# A nanobody against a bacterial response regulator

The target was a response regulator from Gammaproteobacteria, or possibly one domain of it.

Target sequence: MAKEYILCVDDDRTILMSLRAQLKRQYGERYSYEIAESAEEAWEIIEDAFADGDKVDVVISDWLMPEVKGDQFLIDLHGKYPEIIKIMLTGQADQVAIERSERDANLAACFSKPWTVADIAEAIEHAKLEKIA

Starting nanobody, numbered sequentially rather than by an antibody scheme: QVQLQESGGGLVQSGGSLRLSCAASRNISSINGAGWYRQAPGNQRELVASISYDGIIDYVDSVKGRFTISRDIAENTVYLQMNSLNPEDTAVYYCKGTFKGPNPILFYWGKGTQVTVSS

Here is the predicted structure of the unmutated complex.
Amino acid sequence: MAKEYILCVDDDRTILMSLRAQLKRQYGERYSYEIAESAEEAWEIIEDAFADGDKVDVVISDWLMPEVKGDQFLIDLHGKYPEIIKIMLTGQADQVAIERSERDANLAACFSKPWTVADIAEAIEHAKLEKIA
Amino acid sequence: QVQLQESGGGLVQSGGSLRLSCAASRNISSINGAGWYRQAPGNQRELVASISYDGIIDYVDSVKGRFTISRDIAENTVYLQMNSLNPEDTAVYYCKGTFKGPNPILFYWGKGTQVTVSS
């Protein structure tokens, strides 16, 4: 049976564990919840999932990461996998960088730290409605 | 539910002009950043023009000098003036914009408006 993934990408493992716990609480067994601490690790997970016949449904990525910024990662992701829902998580994002990411990565939403479970759920459900429409 | 609504599409002869408008279907906070995209049959949707919240404007090369994006902050509306249209501009045109509200920030697409340019 093909798995559907939500992947969280952030260089801060505490953020990742929080996101995964909140997502699992909200969506239960509907998804598999993966975490990546870098763009490189995220690409490995994404490519392995698709090679196995699985699907990455949603990627939530932090804006600031050490080697590859989250906006560039999401832009590259859109170029190869345009159907993946892309959401940006930002702490102190430059408004210009948000606009570039929105335009070039086809972001469905972004939300800032700190966030609530309701913020995450609203972003994901909005993205699904826009995709179906 | 908030939606963006495009208007102003239609059938026009080559060399003609159209003005597209994009506004929220309900009263919302300001549209800060916006873009116009288009999709011809069999193609992927492509960016045509964008305006950032601080007023920086970009165009794809094929429309430079012919298309003008603008916004009316008071009317919360974004426009695309399309001049010197040719058949290659035939596509469904989509507005994409931002509703600035509480966390999260959500990005909205319009439903699209058809532009058809005849020879």

Every structure here was computed, and every verdict on binding was drawn from those models rather than measured.

## CDR3 and the target's central contact patch

Trial 1 made the swap K96H, and the modelled variant seemed a far weaker binder. In the parent, CDR3 residue Lys96 formed a salt bridge with the target's Glu102 and hydrogen bonds to its Asn106 and the backbones of Glu102 and Leu107. With histidine, the nanobody could not be placed reliably. A shorter, mostly neutral ring probably could not replace lysine's reach and charge.

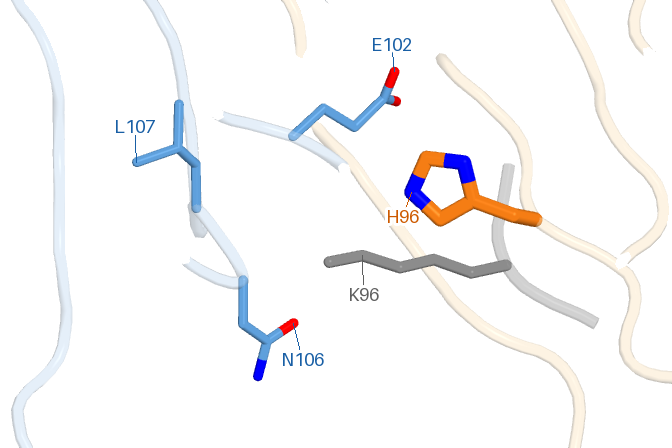
K96H near the target's Glu102, Asn106 and Leu107, with the old side chain gray, the new one orange and target residues blue. Throughout, dashed lines are the polar contacts of just the one model drawn; some don't hold up in repeat predictions, and the text doesn't count them.

In trial 2, with S52Y+K100H+N103G, predicted binding dropped. In the parent, Ser52 in CDR2 only grazed the target's Glu99, and Lys100 in CDR3 had no steady partner. Nearby Asn103 lay against the target's Phe111 and hydrogen-bonded to its Asp119 and Ser112 backbone. The variant had no dependable pose, and this trial alone could not separate the swaps.

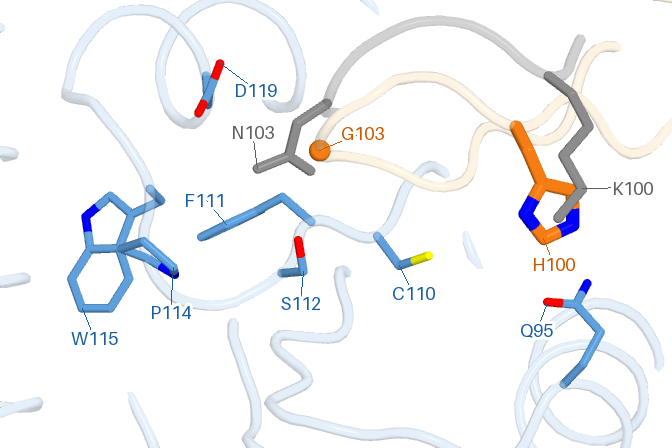
N103G and K100H laid onto the parent's pose, near the target's Gln95, Phe111, Ser112 and Asp119.

Trial 3 tested F107K, and its predicted interface was far worse than the parent's. The binder's Phe107 had rested on the target's Glu102 and the stretch from Leu107 to Cys110, while its backbone bonded to Ala108 and His126. The lysine version found no convincing position. This largely nonpolar patch presumably suited a flat ring better than a flexible, charged chain.

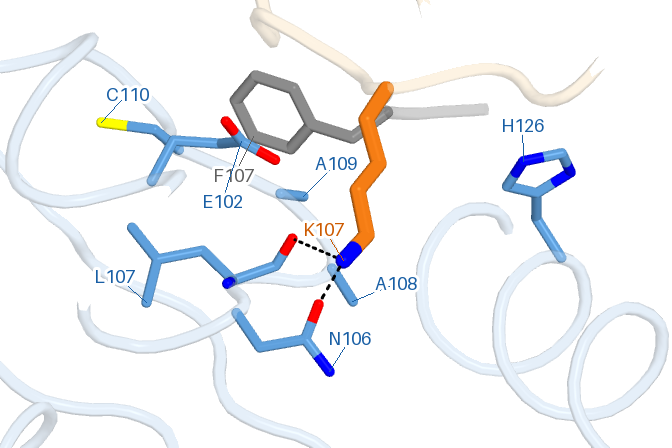
F107K beside the target's Glu102, Leu107, Ala108, Ala109 and Cys110.

Once K96D was introduced in trial 4, the nanobody became a much weaker binder in the prediction, again without a settled pose. Aspartate would put a negative charge where lysine had paired with the target's Glu102, and it cannot donate lysine's hydrogen bonds. Both replacements suggested that this site needed a long, positive side chain.

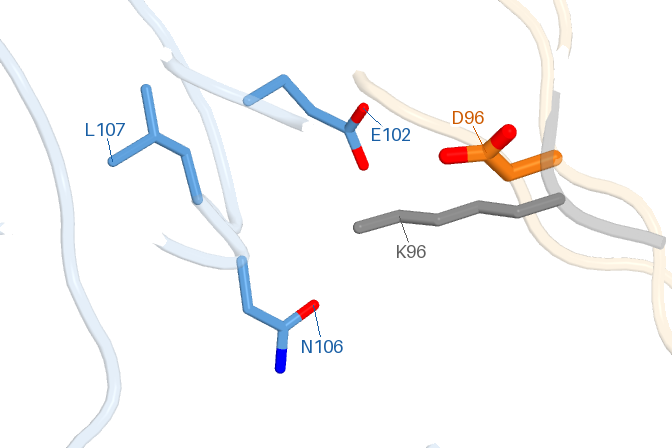
K96D with the target's Glu102, Asn106 and Leu107.

## CDR2 and its neighboring loops

Trial 5 combined S52Y+N103G, which was predicted to make the binder superior to the parent. Where serine had hardly reached the target, Tyr52 spread across its helix at Val96, Glu99, Arg100 and Arg103. The binder's Asp54 also met the target's Val96, and Asp58 gained a salt bridge to its Arg100. Gly103 gave up asparagine's contacts and only brushed the target's Asp119.

The broader CDR2 surface was a plausible explanation, though neither swap was tested alone. This design became the parent. It differed from trial 2 only in keeping Lys100, so K100H had been unfavorable in that setting.

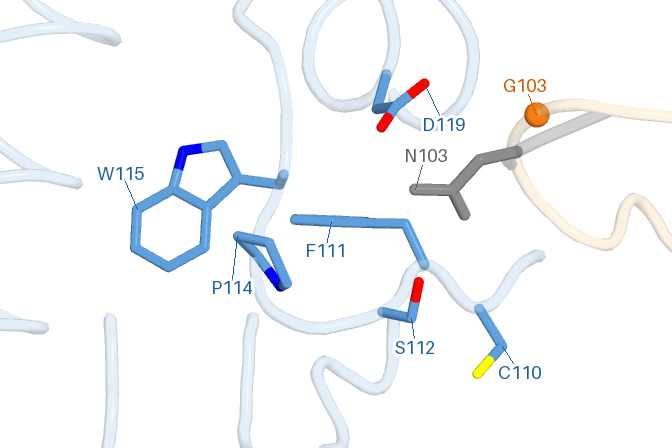
N103G beside the target's Phe111, Ser112 and Asp119.

For trial 6, the S50D+D54N+Y108V variant appeared to bind far more weakly when modelled. In CDR2, Ser50 had hydrogen-bonded to the target's Arg103 and Asp54 had touched its Val96. In CDR3, Tyr108 had leaned on the target's His126. The swaps moved a negative charge and removed an aromatic ring, but with no reliable pose, the cause stayed unclear.

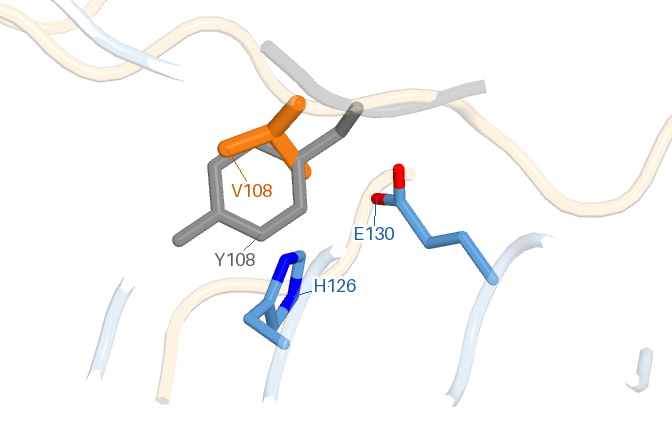
Y108V near the target's His126 and Glu130.

## Along the CDR3 strand

With I105Y+L106Q in trial 7, computed binding fell sharply. The binder's Ile105 had nestled against the target's Ile98 and paired backbones with its Cys110, while Leu106 lay on the target's Glu122 and His126. No trustworthy pose emerged. Extra bulk at the first position or polarity at the second may have disturbed this pairing.

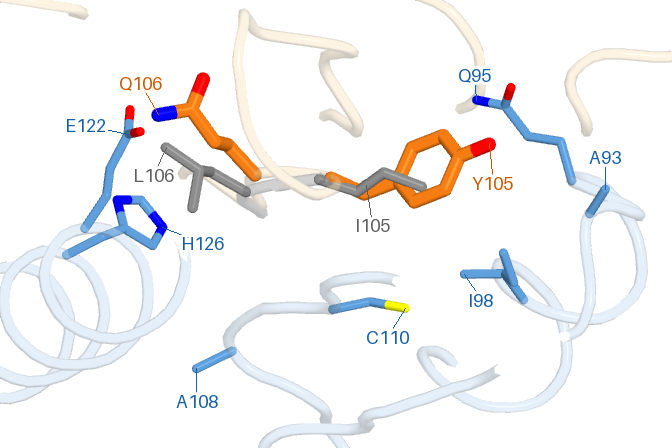
I105Y+L106Q laid onto the parent's pose, near the target's Ile98, Cys110, Glu122 and His126.

Trial 8 tried G33D+I105F, and the computed interface was far poorer than the parent's, with no firm placement. The backbone of Gly33 in CDR1 had bonded to the target's Glu99, so aspartate risked bringing like charges together. Phenylalanine might also have crowded the space that Ile105 filled beside the target's Ile98. Either could have been responsible.

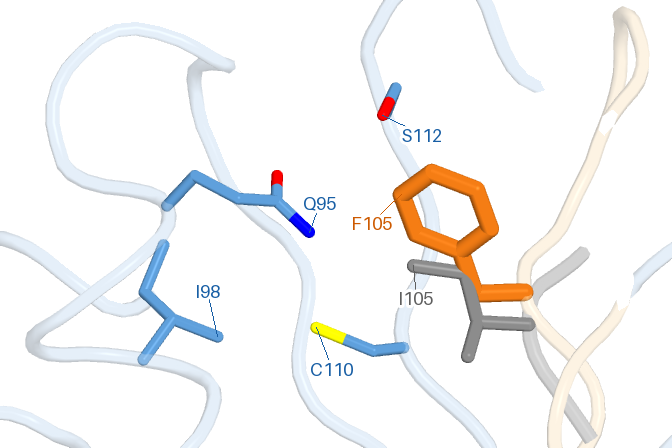
I105F among the target's Gln95, Ile98, Cys110 and Ser112.

Y108E, in trial 9, turned the nanobody into a weaker predicted binder. The new glutamate kept tyrosine's contact with the target's His126 and added a hydrogen bond to it, but sat close to the target's Glu130. The binder's Pro104 and Leu106 also lost contact with the target's Glu122. Repulsion and looser packing probably outweighed the extra bond.

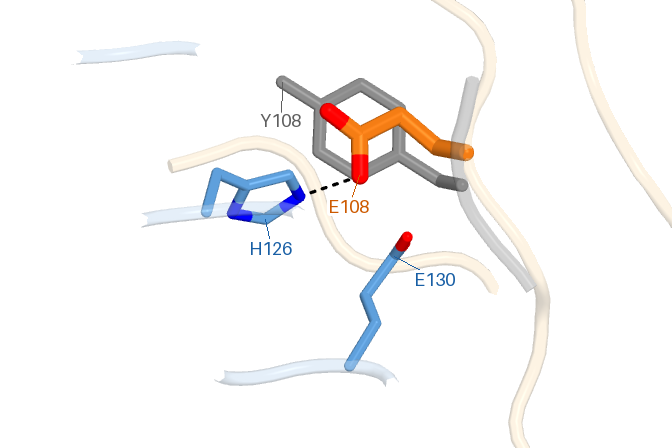
Y108E next to the target's His126 and Glu130.

Trial 10 introduced P104K, which put the binder ahead of the parent in predicted binding. Proline had rested on the target's Phe111, Asp119 and Glu122. Lysine still lay on Phe111 and now formed a salt bridge with Asp119, a natural fit for a greasy stem with a charged tip. The binder's Gly103 gained backbone bonds to the target's Ser112, although Leu106 lost its contacts with the target's Glu122 and His126. The swap was carried forward.

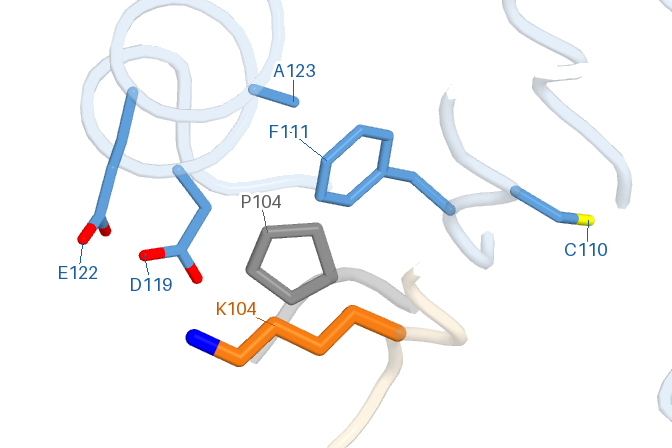
P104K with the target's Phe111, Asp119 and Glu122.

## CDR2 and CDR3 along the target's helix and strand

The I56S variant of trial 11 came out of modelling as an apparently stronger binder. Both isoleucine and serine at this CDR2 position only skimmed the target's Arg100, and the binder's Val2 lost a backbone bond to the target's His126. The contacts did not explain the gain, though a small polar residue may suit the arginine's surroundings. Ser56 joined the parent.

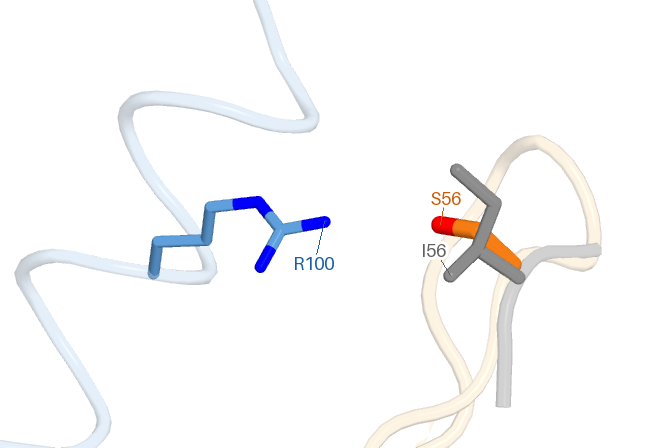
I56S near the target's Arg100.

Given K96N+G103Y+I105V in trial 12, expected binding dropped steeply, and the pose became uncertain. Asparagine removed the charge that Lys96 had offered the target's Glu102. Tyrosine added bulk where Gly103 had bonded to the target's Ser112, and valine shortened the side chain touching its Gln95 and Ile98. Losing the lysine fitted the earlier trials, but the other swaps may have contributed.

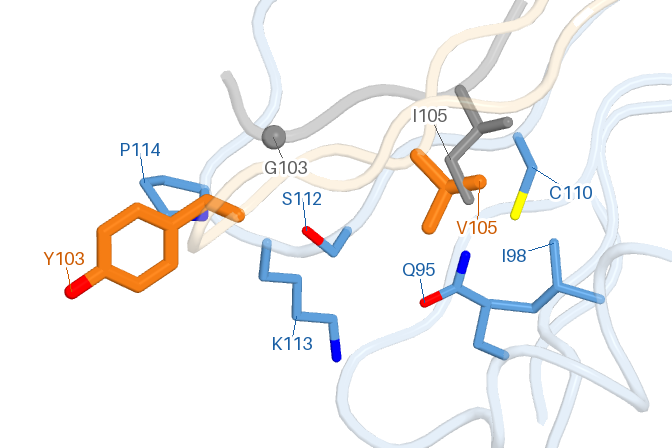
G103Y and I105V near the target's Gln95, Ile98, Cys110 and Ser112.

Trial 13 made I51W, whose modelled interface was much worse than the parent's. Ile51 in CDR2 had scarcely touched the target's Arg103, and tryptophan made no steady contact at all. The contacts offered no explanation. This position usually faces into the nanobody, so the large ring may have distorted the loop's support.

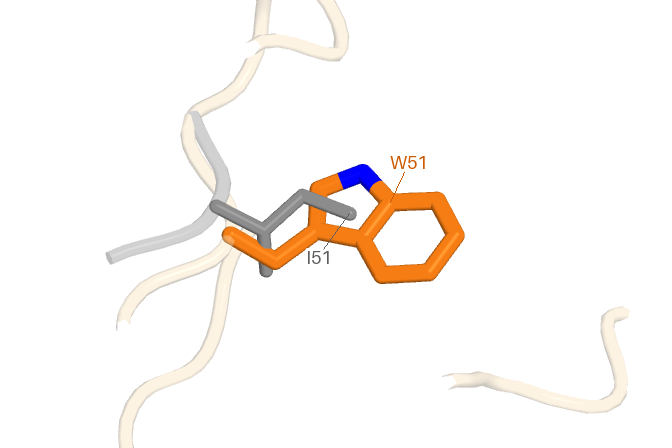
I51W, with no target residue close enough to be drawn.

Once Y53S+T98H+K100H went in for trial 14, the nanobody was predicted to bind more tightly. Ser53 gave up tyrosine's packing on the target's Gln95, but kept the backbone bond to its Glu99 and added a side-chain one. His98, like threonine, touched and hydrogen-bonded to that glutamate. The binder's Lys100 had by now been bonding to the target's Gln95, and His100 bonded to both Gln95 and Glu99 while packing on Gln95.

The binder's Ser50 lost its bond to the target's Arg103, but the richer network around Glu99 plausibly compensated. All three swaps were kept, with none separately credited. Given trial 2, the value of K100H seemed to depend on its surroundings.

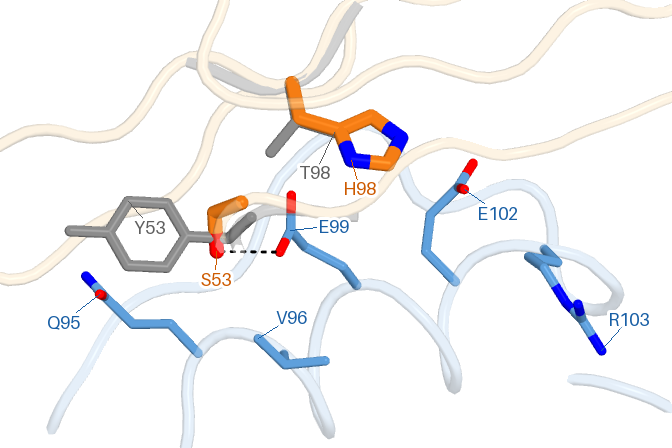
Y53S and T98H near the target's Gln95, Val96 and Glu99.

In trial 15, S56A+D58R+G103L left the binder inferior to the parent in computed binding. Ser56 had come to hydrogen-bond with the target's Arg100, which alanine could not do. Asp58 had formed salt bridges with the target's Arg100 and Arg103, whereas arginine put a like charge near the latter. Leu103 kept the backbone pairing with the target's Ser112 and packed against it. The charge reversal was the likeliest cause, though it was not isolated.

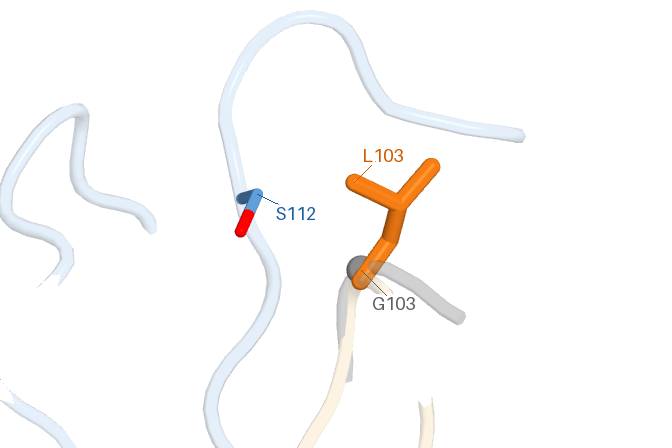
G103L beside the target's Ser112.

## What this target wants

The best design came from trial 14 and carried S52Y+Y53S+I56S+T98H+K100H+N103G+P104K. It was predicted to bind far better than the starting nanobody, with a confidently modelled interface.

Final sequence: QVQLQESGGGLVQSGGSLRLSCAASRNISSINGAGWYRQAPGNQRELVASIYSDGSIDYVDSVKGRFTISRDIAENTVYLQMNSLNPEDTAVYYCKGHFHGPGKILFYWGKGTQVTVSS

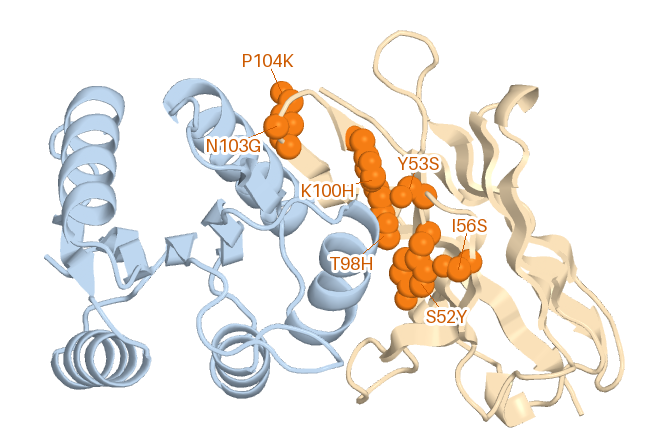
The final complex, with the target pale blue, the binder pale orange and side chains that differ from the start as orange spheres.

The predictions favored a CDR3 that paired its backbone with the target's Ala108, Cys110 and Ser112. Its clearest side-chain preferences were Lys96 for the target's Glu102, Phe107 on the neighboring nonpolar patch, and Lys104 for the target's Phe111 and Asp119. The best model also kept the binder's Gly103 and Ile105, with Tyr108 on the target's His126.

Along the target's helix, the favored combination offered a broad ring at binder position 52, a small polar residue at 56, and an acid at 58 facing the target's Arg100 and Arg103. Hydrogen-bonding side chains at binder positions 53, 98 and 100 surrounded the target's Glu99.

The predictions argued against histidine or aspartate at binder position 96, lysine at 107, tryptophan at 51, and an acid at 108 near the target's Glu130. Arginine at 58 and replacements for Ile105 also looked risky, though they were only tried alongside other swaps.